Mutational analysis of a minibinder designed against the protease Prp

The target is the ribosomal processing cysteine protease Prp from Alicyclobacillaceae.

Target sequence: MIRVKVQRDRRGRIRRLKVSGHAGWSEAGQDIVCAAVSALTLNLVNSCQSLLGVSLPATARNGFLDLDVPPDLPDEISDQVQLLLESCVFGLWQTAVQYRHHVTMSGEVKGRWNAC

Starting minibinder sequence: GMDFSEGFNDKELAAALYVLAANLLYAVRAFEKRNYSPAQKERLIAIFRAQYNNISALVKKLRERSSDPEIRELLDKAERYLDIIKEFLERNS

Computed backbone of the complex, before any changes:
């Protein structure tokens, strides 16, 4: 079971995103859920690094992410990071809906999302 | 940037590319509904373009080497999203 936990501040901005656990151990190369989650989490970390020029406080590896958003980011940078975070959380939510026996989400998951 | 293809088989890669294309389309549409400064727009569009280029290149490579109908269906869905993203990038070049 992959577990996704989202924490937000009173303004609704994402403050912590944690992804942990495993979708399930099967024969090599058949865990498409882990592949989707890894792609989303690594994409988020790499995009934030490219945008900010520094790494956010995060531990990230295949299928695992523990990311904290510093409370003191300038508003301009914070707005950009929040767009990327909301996009990632939406992608994780879609994955959880499709693979509900392999991914679960908790905390303040809902953002202001538009349907795709 | 993004190097997630290491260690994925073709079906896993197709699923990842589909999800990343959907993720990028969401980001583009959310971007269009928000007011960002010119500096913010430039940085975000550069990120979207880099992600588009990487995803698009991998979709093309995988389509060329796989005839699996399940993989091709995922790539078709990804390409539908990528086409919309491409139009956005052309408008914001």
């Amino acid at each position: 079971m992959i577990r996704v936990k989202v924490q937000r501040d009173r303004r609704g901005r994402i403050r912590r995103l944690k992804v942990s656990g495993h979708a399930g151990w099967s024969e090599a190369g058949q865990d498409i859920v882990c592949a989707a989650v890894s792609a989303l989490t690594l994409n988020l970390v790499n995009s934030c690094q490219s945008l900010l020029g520094v790494s956010l406080p995060a531990t990230a590896r295949n299928g695992f992410l523990d990311l904290d958003v510093p409370p003191d980011l300038p508003d301009e940078i914070s707005d950009q990071v929040q767009l990327l975070l909301e996009s990632c959380v939406f992608g994780l939510w879609q994955t959880a809906v499709q693979y509900r026996h392999h991914v679960t989400m908790s905390g303040e998951v809902k953002g202001r999302w538009n349907a795709c | 940037g993004m190097d997630f293809s290491e260690g994925f088989n073709d079906k896993e890669l197709a699923a990842a590319l589909y999800v990343l294309a959907a993720n990028l389309l969401y980001a583009v549409r959310a971007f269009e509904k928000r007011n960002y400064s010119p500096a913010q727009k430039e940085r975000l569009i550069a990120i979207f373009r880099a992600q588009y280029n990487n995803i698009s290149a991998l979709v093309k490579k995988l389509r060329e080497r796989s005839s699996d109908p399940e993989i091709r269906e995922l790539l078709d869905k990804a390409e539908r999203y990528l086409d919309i993203i491409k139009e956005f990038l052309e408008r914001n070049s």

All structures and effects on binding described here are predicted by computation, and none comes from an experiment.

The first step, G1N, leaves predicted affinity essentially unchanged. At the tip of the binder's N-terminal loop, G1 forms a hydrogen bond to target N46 through its backbone, whereas asparagine only grazes that residue. The bond appears to matter little, and the starting design remains the current lead.

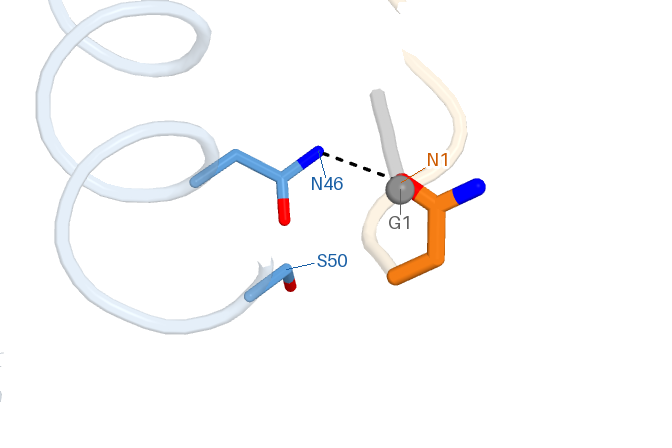
G1N beside target N46 and S50, with the old side chain in gray, the new one in orange and target residues in blue. These views use one predicted model apiece and draw its polar contacts as dashes; some don't hold up in repeat predictions, and the text doesn't count them.

K11R, in the binder's first helix, is neither favored nor disfavored by the calculation. Lysine makes marginal contact with target I32, and arginine rests against it more fully. The added contact brings no evident benefit, so the mutation is not kept.

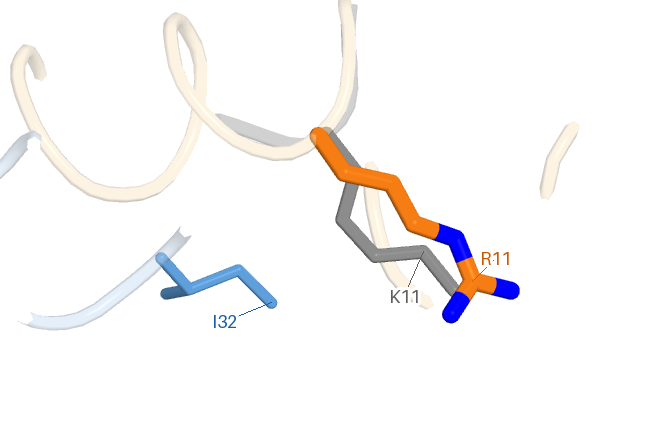
K11R and target I32.

With E12Y/F48W, predicted affinity falls sharply. Binder E12, in the first helix, hydrogen bonds to the backbone of target D31 and lies against D31, I32 and A35, while F48, in the second helix, just reaches target L83. The mutant cannot be placed reliably on the target, so its contacts are unknown. Either enlarged side chain could be obstructing the fit, and the pair is discarded.

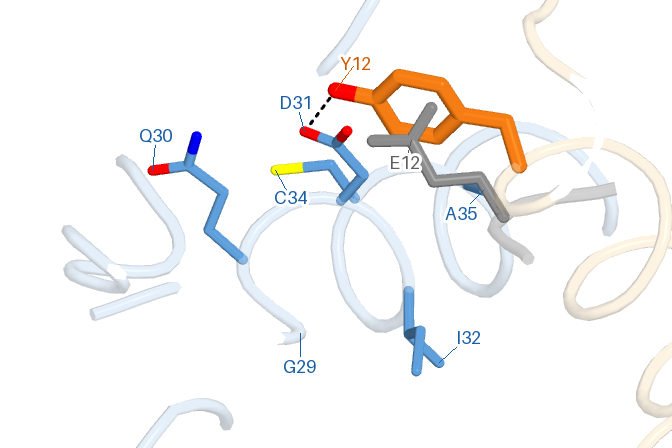
E12Y with target G29, Q30, D31, I32, C34 and A35.

A27I is predicted to bind much more weakly and is rejected. The alanine, in the first helix, is scarcely in contact with target L83 and S87, and isoleucine presses against both. Elsewhere, binder Y36 and I47 gain contacts, but S37 loses its hydrogen bond to target E76, Y26 leaves target E86 and R43 leaves target L51. A stiff side chain that branches close to the backbone may fill this gap only by shifting its neighbors.

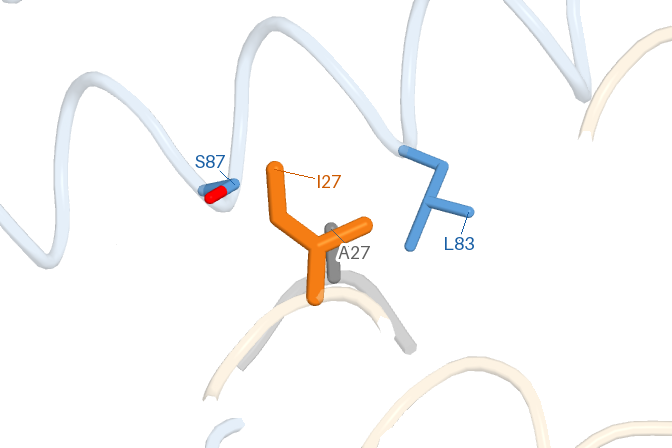
A27I next to target L83 and S87.

The next step, E12R, is strongly disfavored by the calculation. The glutamate's hydrogen bond to the backbone of target D31 and its close fit against I32 and A35 give way to a complex with no dependable pose. Here position 12 alone is responsible. Although target D31 is acidic, a long, positively charged side chain seems ill suited to this site, and E12 stays.

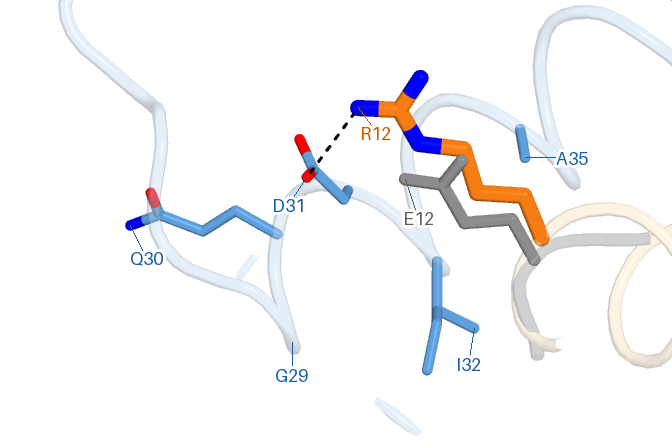
E12R with target G29, Q30, D31, I32 and A35.

G1K/K11M/R43S is predicted to bind about as well as the current lead. Binder K1 gives up the backbone hydrogen bond to target N46, and M11 settles against target I32. In the second helix, the serine trades the arginine's contact with target L51 for a hydrogen bond to target Q80. Binder I47 also reaches target L52, while S37 loses its bond to target E76. These changes may offset one another or may each be minor, and none is retained.

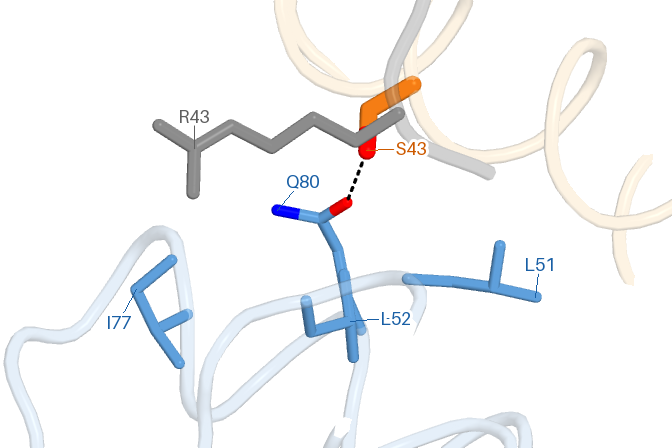
R43S among target L51, L52, I77 and Q80.

Q40S is predicted to bind much more tightly. Near the start of the binder's second helix, glutamine lies against target E76 and Q80 and hydrogen bonds to the E76 backbone. Serine keeps contact with both residues and hydrogen bonds to each. Its short side chain probably supplies a polar group at the right distance without crowding the target helix. The predicted gain comes despite the loss of binder N23's bond to the backbone of target S87 and of Y26's contact with target E86. This design becomes the current lead.

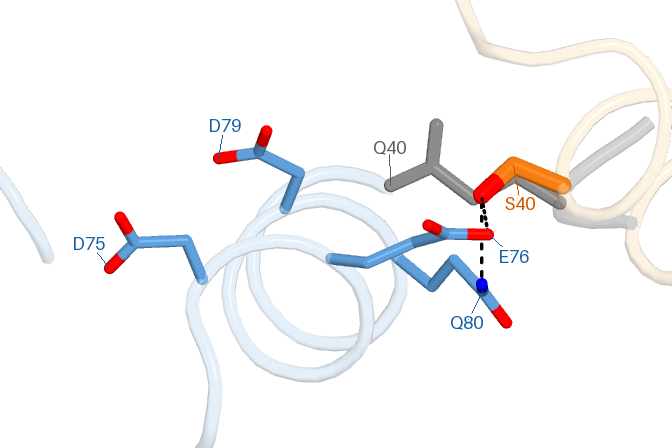
Q40S with target D75, E76, D79 and Q80.

Predicted affinity drops steeply with L20E/R34K. Binder L20, in the middle of the first helix, sits against target A39, L40 and N43. Glutamate still touches A39 and N43 and forms hydrogen bonds to N43 and the L40 backbone. In the loop after this helix, K34 makes a salt bridge with target D79, which R34 only approached. The cost of burying a charge on a largely nonpolar surface plausibly outweighs these new bonds, although the two mutations are not tested separately. Both are dropped.

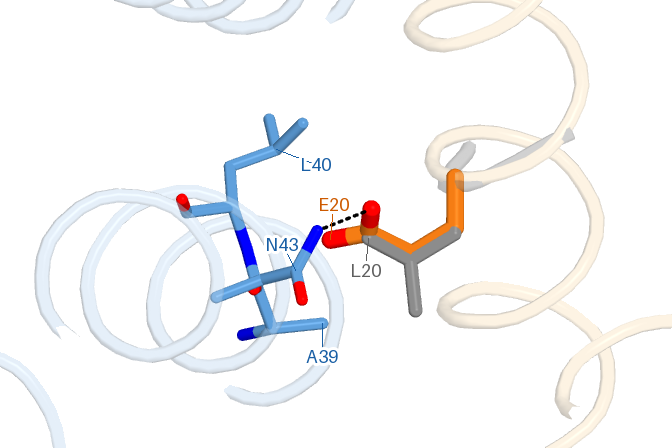
L20E against target A39, L40 and N43.

The calculation favors E12Q/L74F. Binder Q12 preserves the hydrogen bond to the backbone of target D31 and the contacts with I32 and A35, but no longer lies against Q30 and D31. In the third helix, L74 has no stable contact with the target, whereas phenylalanine reaches target I32. Removing a negative charge near D31 while keeping the side chain's shape could help, as could covering more of the isoleucine. The credit cannot be divided, and both mutations enter the current lead.

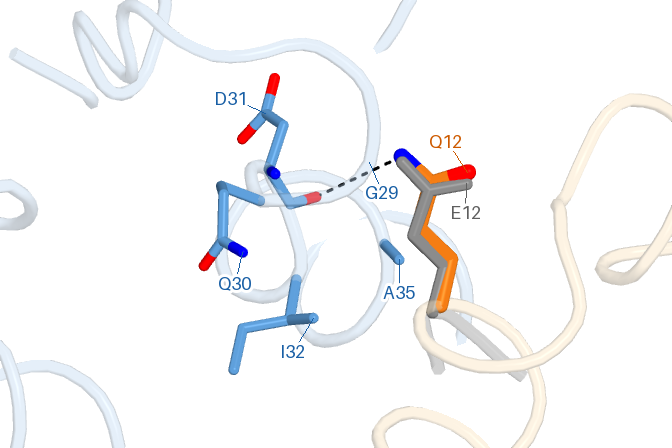
E12Q with target G29, Q30, D31, I32 and A35.

M2I/F4L/Q51N makes no appreciable difference to predicted affinity. In the N-terminal loop, binder I2 touches target L42 and N46 but lacks the methionine's backbone hydrogen bond to N46, and L4 holds on to target A39 while losing L42. In the second helix, the shorter N51 bonds to target S47 but no longer to target N43. Nearby, binder R43 and I47 pick up target L52, which may compensate. The current lead is unchanged.

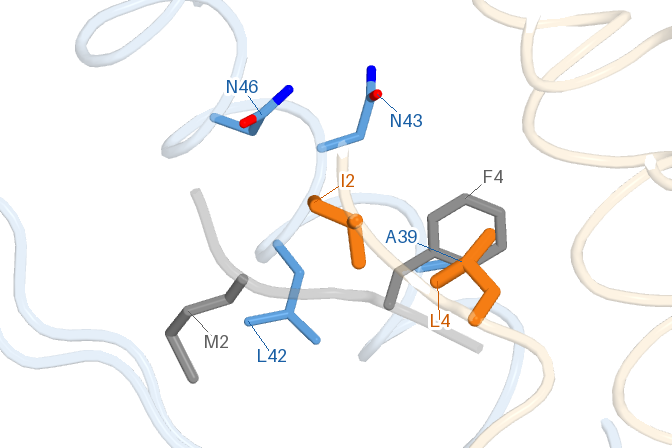
M2I and F4L near target A39, L42, N43 and N46, with the old binder superimposed on the new pose.

A15P/Y26H is predicted to bind worse and is set aside. Binder A15 rests on target I32, and proline largely loses that contact, while neighboring K11 and Q12 slip from target I32 and A35, respectively. Histidine at binder position 26 keeps the tyrosine's contacts with target S87, F90 and W113 and adds a hydrogen bond to S87. Proline lacks the backbone NH needed within a helix, so distortion of the first helix is a likely cause, though the smaller, more polar ring may contribute.

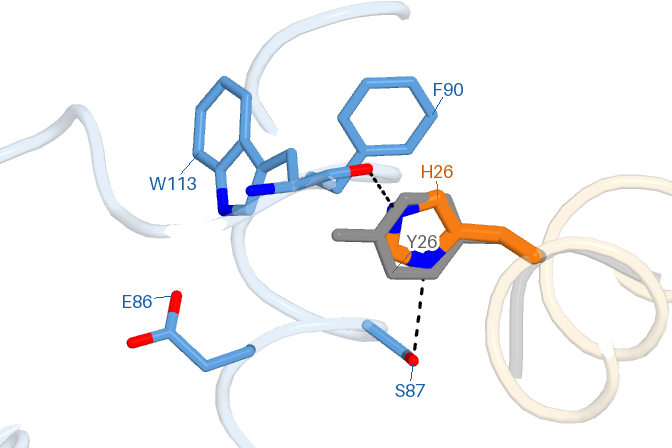
Y26H with target E86, S87, F90 and W113.

For Y26F, predicted affinity holds steady. Phenylalanine sits against target S87, F90 and W113 as tyrosine does, and also touches C116. The tyrosine hydroxyl therefore seems dispensable, with the ring providing the useful contact. The current lead keeps Y26.

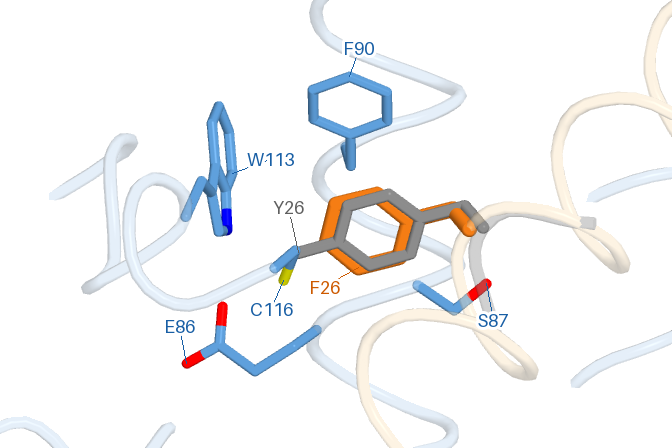
Y26F with target E86, S87, F90, W113 and C116.

V19N/I47T/F74L is predicted to bind far worse. Binder V19, in the first helix, contacts target A36 and L40, and asparagine retains only A36. Threonine at position 47 of the second helix stays on target L51 and additionally reaches L84, while the return to L74 removes that position's contact with target I32. Each mutation reduces the nonpolar surface offered to a hydrophobic part of the target, which may explain the decline, but none can be singled out. The set is rejected.

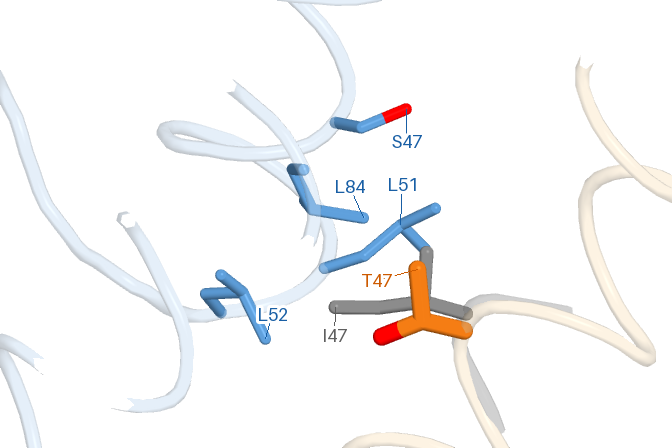
I47T among target S47, L51, L52 and L84.

The calculation rates A27K/R43K/L44I level with the current lead. Binder K27 lies against target S87 and extends to hydrogen bond with target N43, while binder N23 loses its bonds to S87. In the second helix, K43 keeps the contact with target L51 but not the arginine's bond to target Q80, and I44 touches target Q80 and L83 as leucine does. In this combination, position 27 accommodates a long side chain, suggesting that isoleucine's difficulty was shape or lack of polarity more than size. These mutations are not carried forward.

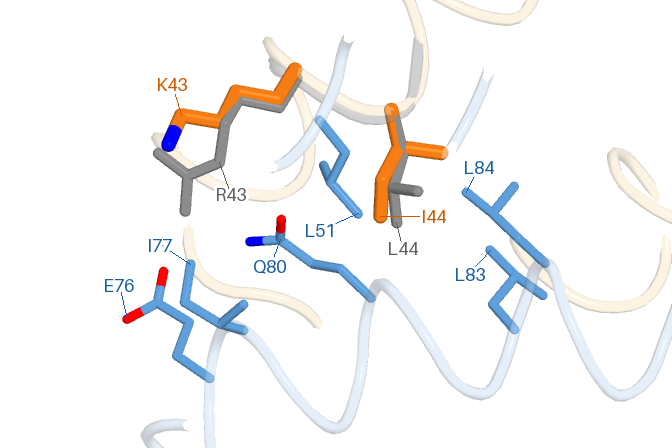
L44I and R43K with target L51, E76, I77, Q80, L83 and L84.

Predicted affinity rises with K11R/A27Q/Y36F. Binder R11 lies on target I32 much as lysine does in the current lead, and Q27 makes firmer contact with target S87 than alanine. In the loop between the first two helices, Y36 touches only target D79, whereas phenylalanine spreads across D79, Q80 and L83. Binder A30 and F48 also come to rest on L83, although N23 loses hydrogen bonds to S87 and Q12 leaves I32. Since K11R alone was neutral on the starting design, the other two mutations are the likelier contributors, perhaps through better burial of L83. All three join the current lead.

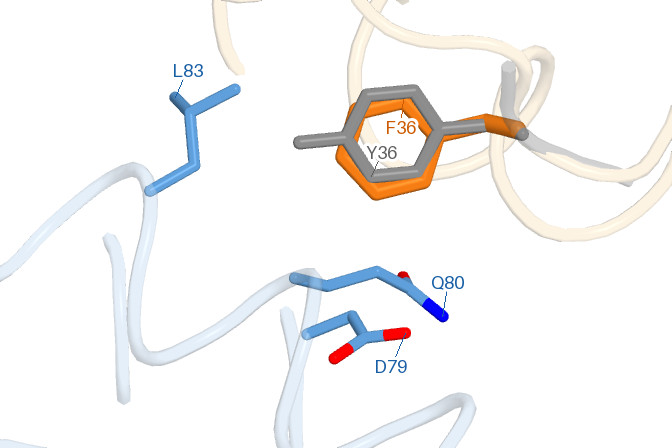
Y36F against target D79, Q80 and L83.

M2S is predicted to bind neither better nor worse. Serine gives up the methionine's contacts with target L42 and A60 but keeps the backbone hydrogen bond to target N46. The side chain at this edge of the interface apparently contributes little, and M2 is left in place.

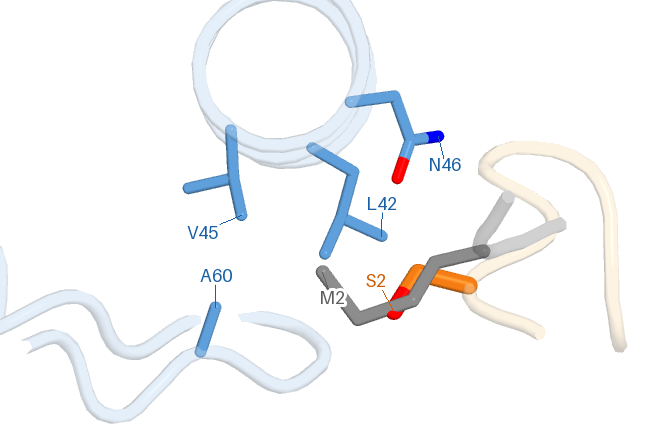
M2S near target L42, V45, N46 and A60.

D3N has no discernible effect on predicted affinity. Both aspartate and asparagine at this position in the binder's N-terminal loop merely brush target L42, so removing the charge alters no substantial interaction. The mutation is not adopted.

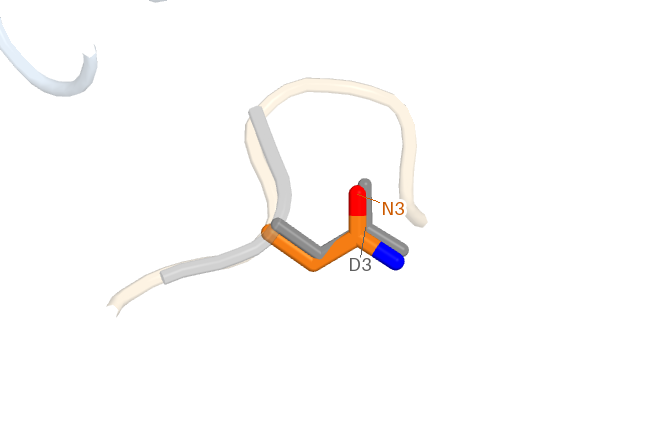
D3N, with no target residue close enough to be drawn.

A39G/S40L is heavily disfavored by the calculation. Binder A39 lightly touches target E76, and glycine makes no lasting contact. Leucine at binder position 40 lies against target E76 and Q80 but cannot form the serine's hydrogen bonds to them. Binder F36 loses target D79 and Q80, and L20 loses target L40, even as N23 regains bonds to target S87. As with glutamine, a larger residue at position 40 may hold the helices apart, though glycine could also weaken the start of the second helix. Both mutations are rejected.

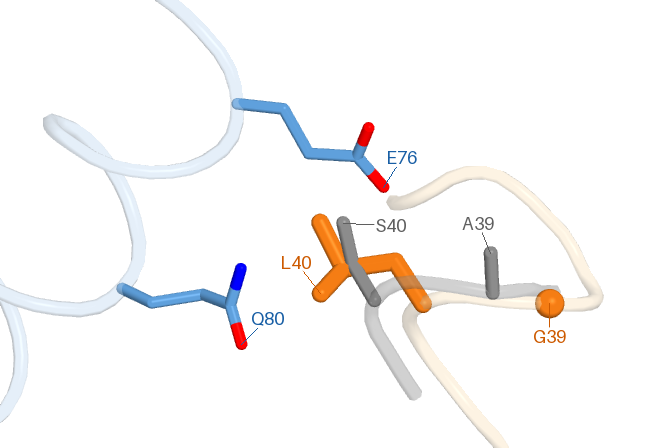
S40L and A39G with target E76 and Q80.

The best design overall is thus the one obtained with K11R/A27Q/Y36F, carrying K11R/E12Q/A27Q/Y36F/Q40S/L74F relative to the start. It is predicted to bind much more tightly than the starting design, and its interface is modelled with confidence.

Final minibinder sequence: GMDFSEGFNDRQLAAALYVLAANLLYQVRAFEKRNFSPASKERLIAIFRAQYNNISALVKKLRERSSDPEIREFLDKAERYLDIIKEFLERNS

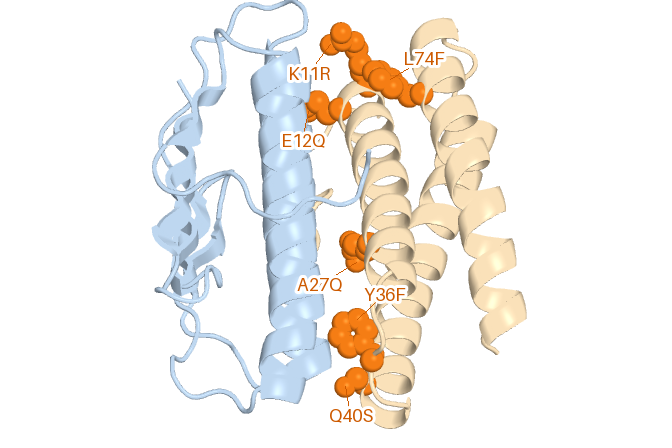
The whole final complex, with the target in pale blue, the binder in pale orange and side chains that differ from the start as orange spheres.

Taken together, the predictions favor a binder that covers the target's helices with nonpolar side chains and places compact polar groups beside them. In the first helix, binder A15, V19 and L20 cover target I32, A36, A39 and L40, and an aromatic ring at position 26, either tyrosine or phenylalanine, meets target F90. Binder F36 and F48 lie against target L83, and I47 against target L51. The clearest single preference is serine at binder position 40, hydrogen bonded to target E76 and Q80. Glutamine suits position 12, where it bonds to the backbone of target D31, and position 27, beside target S87. Both glutamines, like F36 and F74, are supported only in combination with other mutations. Binder positions 1 to 4 and 11 appear tolerant of the changes tried.

The predictions argue directly against arginine at binder position 12 and isoleucine at 27. With less certainty, because they were tried in combination, they also disfavor bulky aromatics at 12 or 48, proline at 15, polar or charged replacements at 19, 20 and 47, and leucine at 40 alongside glycine at 39. Added contacts alone are a poor guide, since several designs gain hydrogen bonds or packing and are still predicted to bind more weakly.